Our target was a DUF35 domain-containing protein from Burkholderiaceae, possibly one domain of a longer chain. The site combined the exposed edge of a beta strand, a largely hydrophobic patch beside it, and the surrounding loops.

The target's sequence was: MSVRNPAPETRSPAWQSLAAATPRNGLALPHCAACGHHFYPPQRYCPQCLHGDIGYLPDSGAGVVLSVAVLHHTLEPRFAARLPVHVAAVRLDAGVALFALTDAMLAAGTRVTVWLERDDAQPDGVLRARCLSMNDTGDHA

We began with this 76-residue minibinder: MPDPDEIVRIVVRVEAESPRGPQRMVLEINLRRGRLSDAEFERAARRLARELVRQLGDQMGYRIVSMRVEAERRRN

Folding the sequences together gives this model.
């Protein structure tokens, strides 16, 4: 007997469109074609002017950590194996604030790069952040 | 006891629904106490917790059912 798999967890159509527009290991931001507003998370309508003409523009993902939260418990298998999971609030240089998962606790003020990470466990992706300054701590290469 | 550099541990407990059934999350936010009154700090912490949970839930595909926010004042 074949047990029907649970319906796949699906993100909103707006998130799926964002993911489809994002380069591998890169970042794209929602952008309103009517008023030029950048925003996050992706939405069907611009949160500023309410027009529905939403595009996605590549972004460097460069930003600064505002704070870090810690996920200690979840029943979600894709995150449970990596507990505790750190979640950074990041202000991008583009002015958008978002939440992204990090490998480690980061101090407020840390420079980071944010990207949309996809893999078999997270086909729609999840935002990740990592400290930019490997060269600041390394051999100056 | 106003130490503006004190870090307050905020614990957020979330119940949610997903296509795979009920889900549960426990999050910790560590916030600098600052010079806010207790009421002002609690309001700010709850607002941040709500925003975090809403955005994280969207990334996970969850529908948030309930959220409980507790502050733990720990002097270390």
């Amino acid at each position: 007997m074949s047990v029907r798999n649970p319906a796949p967890e699906t993100r909103s159509p707006a998130w799926q469109s964002l993911a489809a527009a994002t380069p591998r290991n890169g970042l794209a931001l929602p952008h309103c074609a009517a008023c030029g507003h950048h925003f996050y998370p992706p939405q069907r309508y611009c949160p500023q002017c309410l027009h529905g003409d939403i595009g996605y523009l590549p972004d460097s993902g460069a930003g600064v950590v505002l704070s870090v939260a810690v996920l200690h418990h979840t029943l979600e298998p894709r995150f449970a194996a990596r507990l505790p999971v750190h979640v950074a609030a990041v202000r991008l240089d583009a002015g958008v604030a978002l939440f992204a998962l990090t490998d480690a606790m980061l101090a407020a003020g840390t420079r980071v790069t944010v990207w949309l990470e996809r893999d078999d466990a997270q086909p729609d992706g999840v935002l990740r952040a990592r400290c930019l300054s490997m060269n600041d701590t390394g051999d100056h290469a | 006891m106003p130490d503006p550099d004190e870090i307050v541990r905020i614990v957020v407990r979330v119940e949610a629904e997903s296509p795979r059934g009920p889900q549960r999350m426990v999050l910790e936010i560590n916030l600098r106490r600052g010079r806010l009154s207790d009421a002002e700090f609690e309001r700010a912490a709850r607002r941040l917790a709500r925003e975090l949970v809403r955005q994280l839930g969207d990334q996970m595909g969850y529908r948030i059912v309930s959220m409980r926010v507790e502050a733990e004042r720990r002097r270390n």

Nothing here was measured: the structures were predicted by computer, and every outcome came from evaluating their interfaces.

In the starting model, the binder's second strand ran along the target's edge, making backbone hydrogen bonds to V70, H72, H73 and L75. Its first helix lay across target residues W15, P41, V87 and F99. A script chose the replacements, and each mutant was compared with the working design, meaning the best one up to that point.

The first mutant was V26A + N30L + Q59T + M60Y. On the binder's strand, V26 had paired with target H72 and H73, and N30 had grazed target V68. On the helix, Q59 had contacted target R11 and W15, and M60 target R78 and F79. Predicted affinity fell sharply, and the binder could no longer be placed reliably. Shortening V26 and Q59 may have removed useful packing, but no single replacement could be blamed.

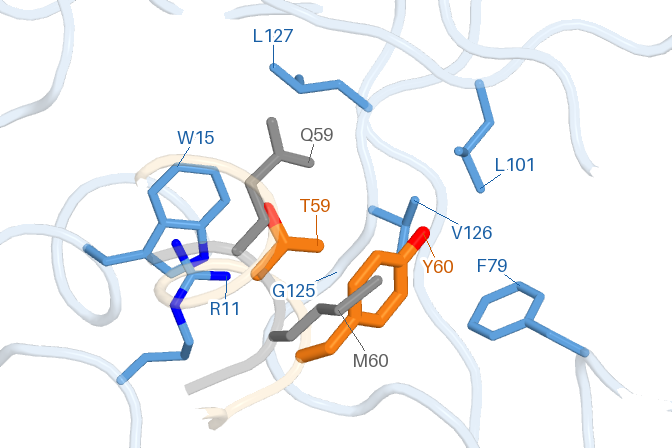
Binder replacements Q59T + M60Y near target R11, W15 and F79, with old side chains in gray, new ones in orange and target residues in blue. Dashes in these pictures mark polar contacts in a single prediction; the discussion ignores those that don't recur across predictions.

Next came Q23R, on the binder's strand, where glutamine had rested against target L75. This mutant ranked lower than the starting design. Its position on the target was uncertain, so there were no dependable contacts to explain why.

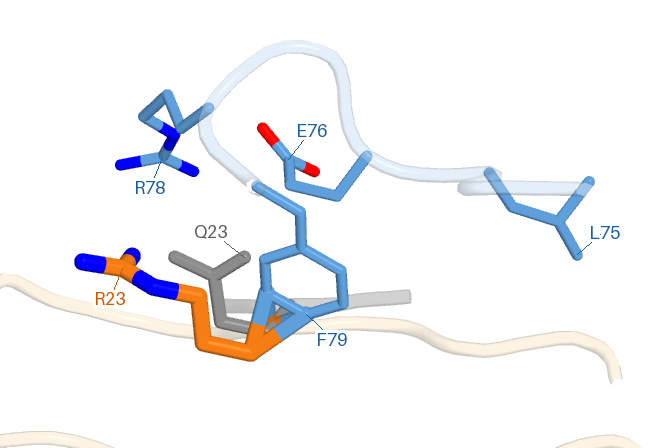
Q23R on the binder, beside target L75, E76, R78 and F79.

P19E changed a binder loop, at a proline that had touched target A7 and E9. Predicted affinity was higher, and this became the working design. The glutamate lay against target T10, although it also brought its negative charge close to target E9. Removing proline's rigid ring may have let the loop settle well enough to outweigh that repulsion.

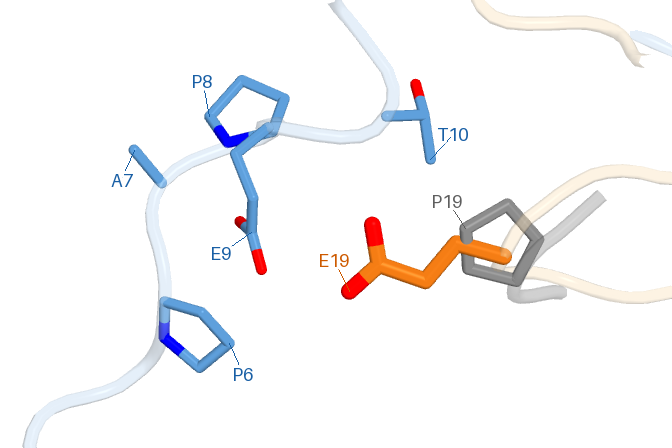
P19E on the binder, alongside target residues P6 through T10.

On the binder's helix, Q55E replaced a glutamine that had leaned on target P41 and F99 and hydrogen-bonded to the F99 backbone. The replacement was expected to hurt, and was dropped. Of those contacts, glutamate kept only the packing against F99, and binder R24 also lost its backbone bond to target L75. Glutamine's amide can donate a hydrogen bond whereas a charged carboxylate cannot, which probably mattered in a design that used this bond.

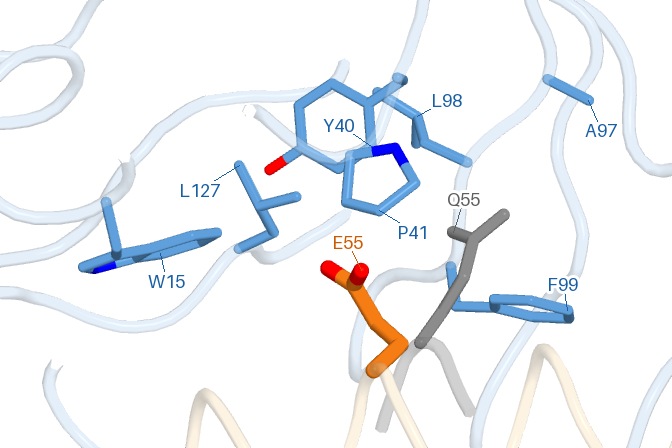
Q55E on the binder, with target W15, Y40, P41 and F99.

Then came R20K + L27I + E51D + R54F. Binder R20 had formed a salt bridge with target E76, L27 had met target L71, E51 had met target F99, and R54 had skimmed target Y40 and P41. By the model, this mutant was less likely to bind. I27 and D51 kept their partners, but K20 lost the bridge and F54 found no lasting contact. The missing bridge was a plausible cause, though hydrogen bonds to the backbone of target L75 and F99 also disappeared.

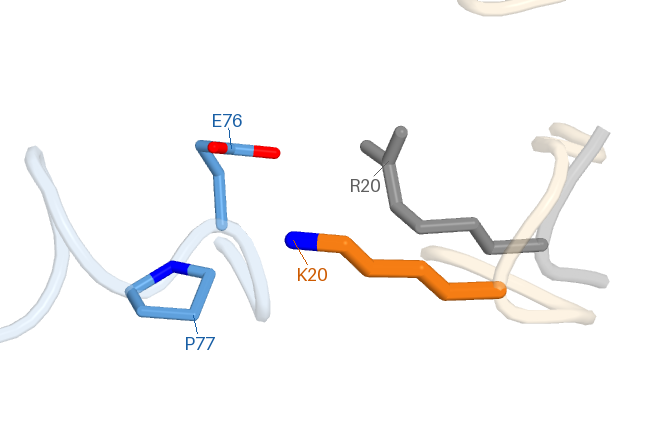
R20K on the binder, near target E76 and P77.

I29Q put a polar side chain on the binder's strand, where isoleucine had only brushed target V68 and A69. It was predicted to destabilize the complex. Glutamine brushed the same residues, so the local contacts explained little, while others shifted farther away. Isoleucine favors beta strands, and it may have helped hold the binder in shape.

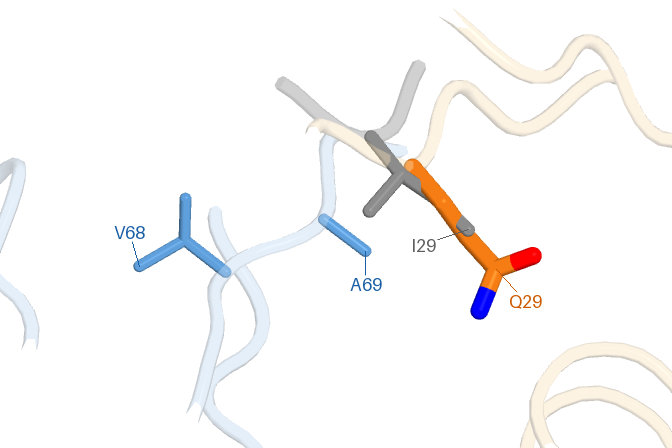
I29Q on the binder, opposite target V68 and A69.

R20Q changed only the binder's loop arginine, the salt-bridge partner of target E76. Predicted affinity was lower. Glutamine made no persistent contact with the target, and the backbone bond between binder R24 and target L75 was lost. This suggested that a long, positive side chain helped tether the loop and the strand that followed it.

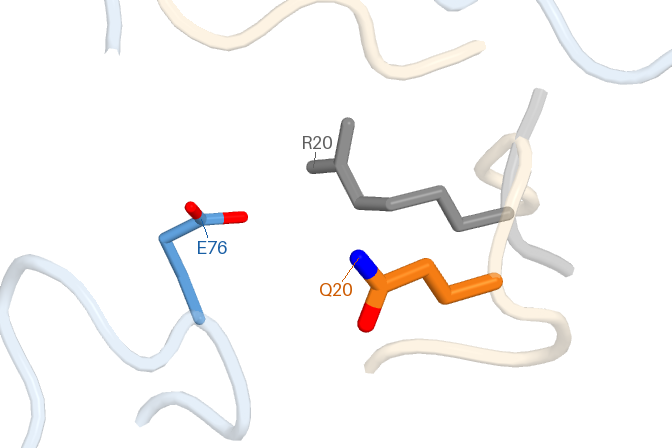
R20Q on the binder, shown with target E76.

R54W placed a large aromatic ring on the binder's helix, where arginine had made glancing contact with target Y40 and P41. The ranking was essentially unchanged, and the working design stayed as it was. Tryptophan never settled against the target, so this position apparently contributed little to the interface.

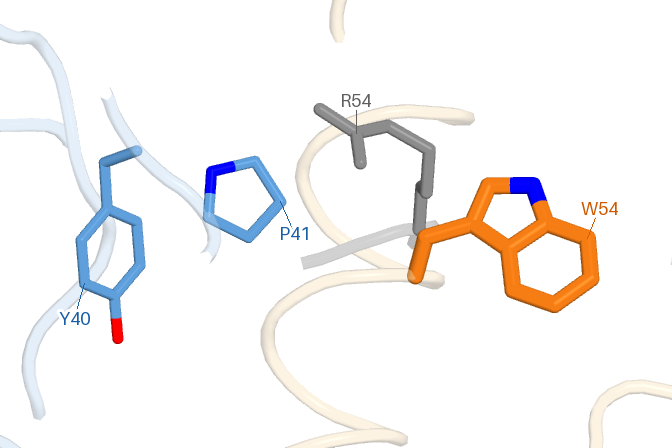
R54W on the binder, near target Y40 and P41.

The following mutant was E19K + L27N + L52M + D58F. Binder E19 had touched target T10, L27 had covered target L71, L52 had sat against target V87 and F99, and D58 against target P41. It ranked far lower, with no trustworthy arrangement of the complex. Putting polar asparagine against a leucine could have been costly, but its effect could not be separated from the others.

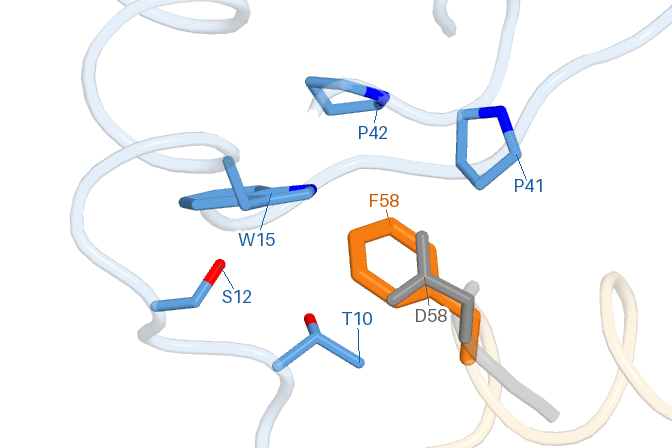
D58F on the binder, among target T10, S12, W15 and P41.

R24D + E51R + D58E + Y62F also spanned much of the interface. Binder R24 had paired with the backbone of target L75, E51 had touched target F99, D58 had touched target P41, and Y62 had hydrogen-bonded to target E76. Together the replacements were predicted to stabilize the complex, and they joined P19E in the working design.

Binder D24 now hydrogen-bonded with target H73 and T74 and lay against L75. E58 reached target W15 and bonded to both the side chain and backbone of S12, plausibly because glutamate is one carbon longer than aspartate. R51 stayed on target F99, and F62 rested against target E76. The new polar contacts offered a likely explanation, although this mutant alone could not assign the credit.

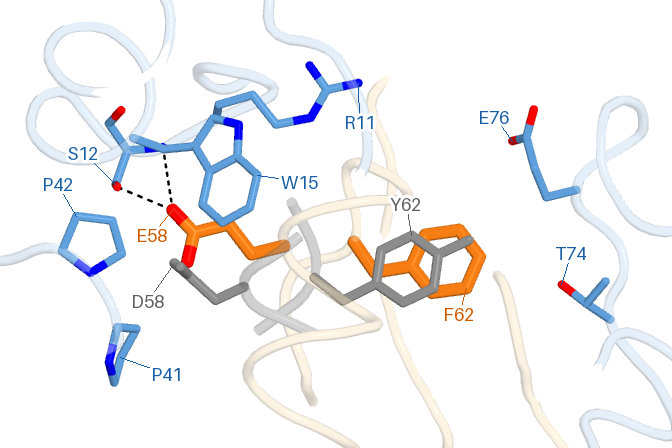
D58E + Y62F on the binder, with target S12, W15, P41 and E76.

L52F enlarged the binder's helix leucine that had nestled against target V87 and F99. Predicted affinity went down. The ring kept those partners and also reached target S67, V68, A69 and A89, but binder L48 came away from target F99, and M60 from target T74. The extra bulk may have propped the helix away from the surface, gaining local contact at its neighbors' expense.

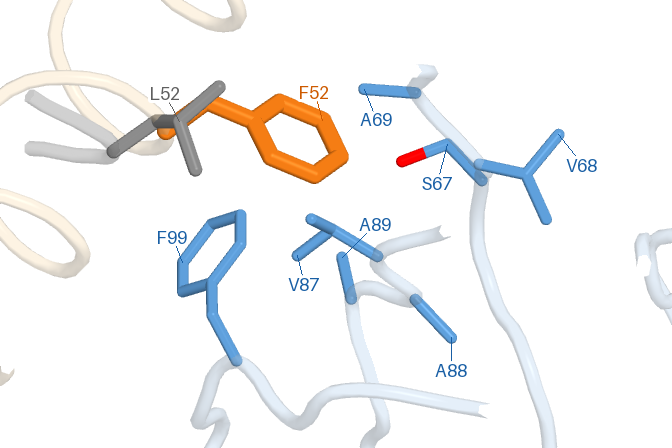
L52F on the binder, facing target A69, V87, A89 and F99.

Q55E was then tried in the current working design, where the binder's glutamine touched target P41 and F99. This time it ranked higher and was carried forward. Glutamate retained both partners, and binder D24 gained a hydrogen bond to the backbone of target L75.

Why did the same replacement behave differently? Here the glutamine had no bond to the target's F99 backbone to lose. Binder position 51, a helical turn away, had also switched from glutamate to arginine, probably making a negative charge at 55 more welcome.

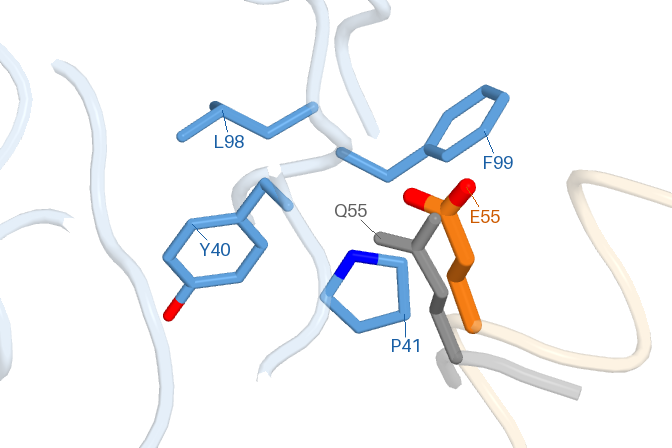
Q55E on the binder, beside target Y40, P41, L98 and F99.

Next was E19P + R20A + E58D + F62L. Binder E19 had hydrogen-bonded with target E9 and T10, R20 had bridged to target E76, E58 had engaged target S12 and W15, and F62 had touched target E76. The model made this mutant far less likely to bind. P19, A20 and L62 all lacked stable target contacts, and D58 made only a backbone hydrogen bond with target R11. Releasing several attachments around the rim at once probably accounted for the drop.

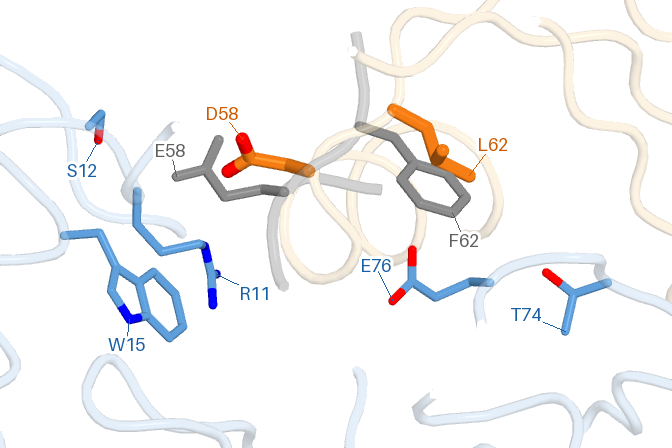
E58D + F62L on the binder, with target R11, S12, W15 and E76.

R51E restored the binder's original glutamate where arginine had lain against target F99. It was expected to hurt considerably. Glutamate still touched F99, but hydrogen bonds from binder Q23 to target E76 and from D24 to target T74 were lost. With E55 and E58 on the same face of the binder's helix, another negative charge may have caused repulsion where arginine had provided balance.

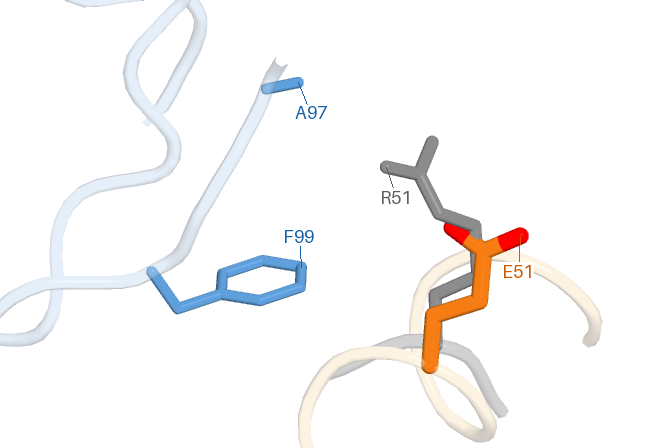
R51E on the binder, next to target A97 and F99.

E55V introduced a short, branched side chain where the binder's glutamate had spanned target P41 and F99. Predicted affinity was much lower. Valine scarcely reached F99 and missed P41, while binder Q23 and D24 lost contacts too. Reach apparently mattered more here than hydrophobic character, and valine's poor fit to helices may have added to the cost.

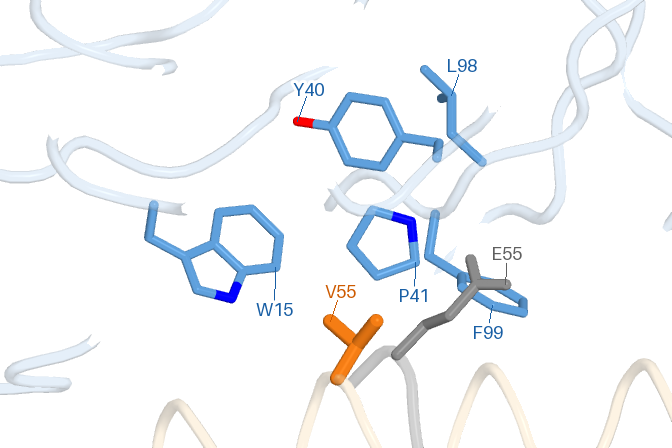
E55V on the binder, near target W15, Y40, P41 and F99.

L52F came up again, now with E55 in the binder, and with the leucine still seated against target V87 and F99. The mutant ranked far below the working design. Phenylalanine added contact with target A69 and A89, but binder D24 lost hydrogen bonds to target T74 and L75. In both settings, the larger ring seemed to be accommodated only by disturbing other parts of the interface.

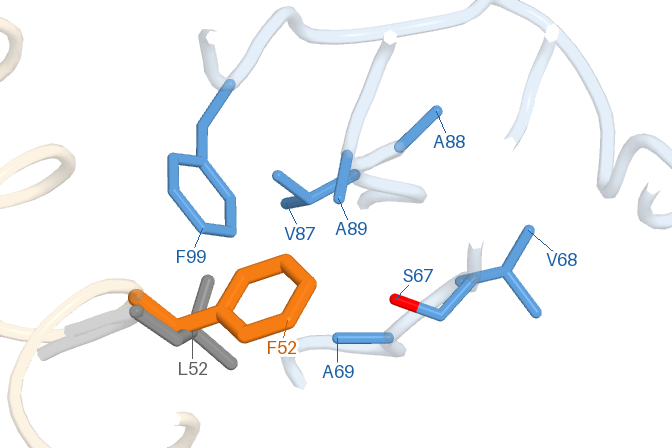
L52F on the binder, with target S67, A69, V87, A89 and F99.

R20D + Q23T + D24E + L52A altered the binder's loop, strand and helix. R20 had paired with target E76, Q23 had contacted target L75 and E76, D24 had bonded along target H73 to L75, and L52 had covered target V87 and F99. The combination was predicted to destabilize the complex greatly. T23 and E24 preserved much of the strand's bonding, but D20 disengaged and A52 lost target V87. An acid near target E76 and a gap in the hydrophobic packing were both reasonable suspects.

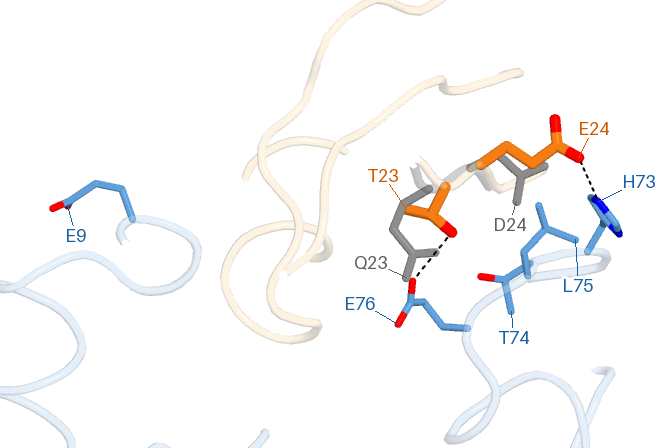
Q23T + D24E on the binder, along target H73, T74, L75 and E76.

E58M replaced the binder's glutamate that had hydrogen-bonded to target S12 and rested on W15. Predicted affinity dropped steeply. Methionine lay against target P41 instead, and binder D24 lost bonds to target T74 and L75. Methionine had the length but lacked the carboxylate, which suggested that this position needed both reach and a good hydrogen-bond acceptor.

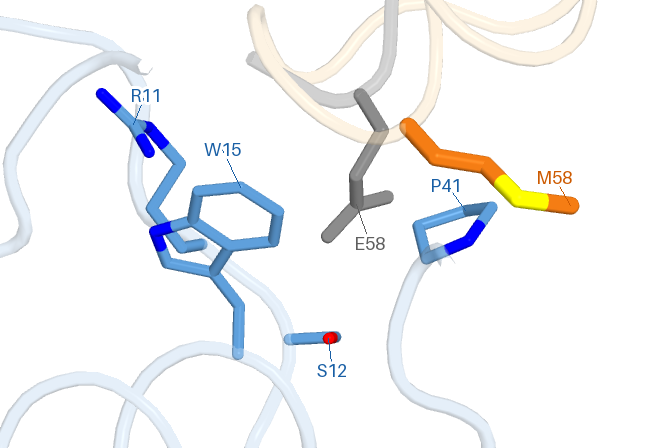
E58M on the binder, among target R11, S12, W15 and P41.

The best design overall therefore carried P19E + R24D + E51R + Q55E + D58E + Y62F. It ranked far higher than the starting design, and its interface was predicted with confidence.

Its sequence was: MPDPDEIVRIVVRVEAESERGPQDMVLEINLRRGRLSDAEFERAARRLARRLVRELGEQMGFRIVSMRVEAERRRN

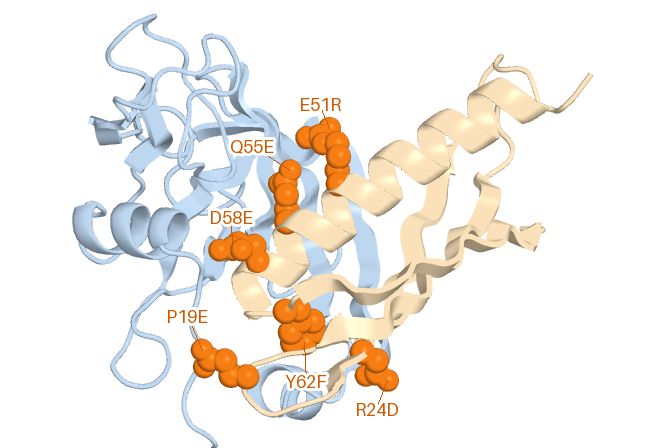
The whole final complex, with the target in pale blue, the binder in pale orange and side chains that differ from the start as orange spheres.

So what did this target want from a binder? The predictions favored a strand paired with the target's edge from V70 to L75. Binder V26 and E28 supplied backbone bonds, hydrophobic M25 and L27 covered target L71, and polar Q23 and D24 bonded along target H73 to E76, though most of these were never varied alone. In the preceding binder loop, they favored glutamate over proline at 19, and arginine at 20 to meet target E76.

On the binder's helix, they favored leucine at 52 against target V87 and F99, a side chain at 55 long enough to span target P41 and F99, and glutamate at 58 for target S12 and W15. Glutamate at 55 was preferred only with arginine at 51, and the retained Q59 bonded to the backbone of target F99 and L127. The predictions argued against an aromatic ring at binder position 52, valine at 55, methionine at 58, arginine at 23, glutamine at 29, losing the arginine at 20, and acids at both 51 and 55.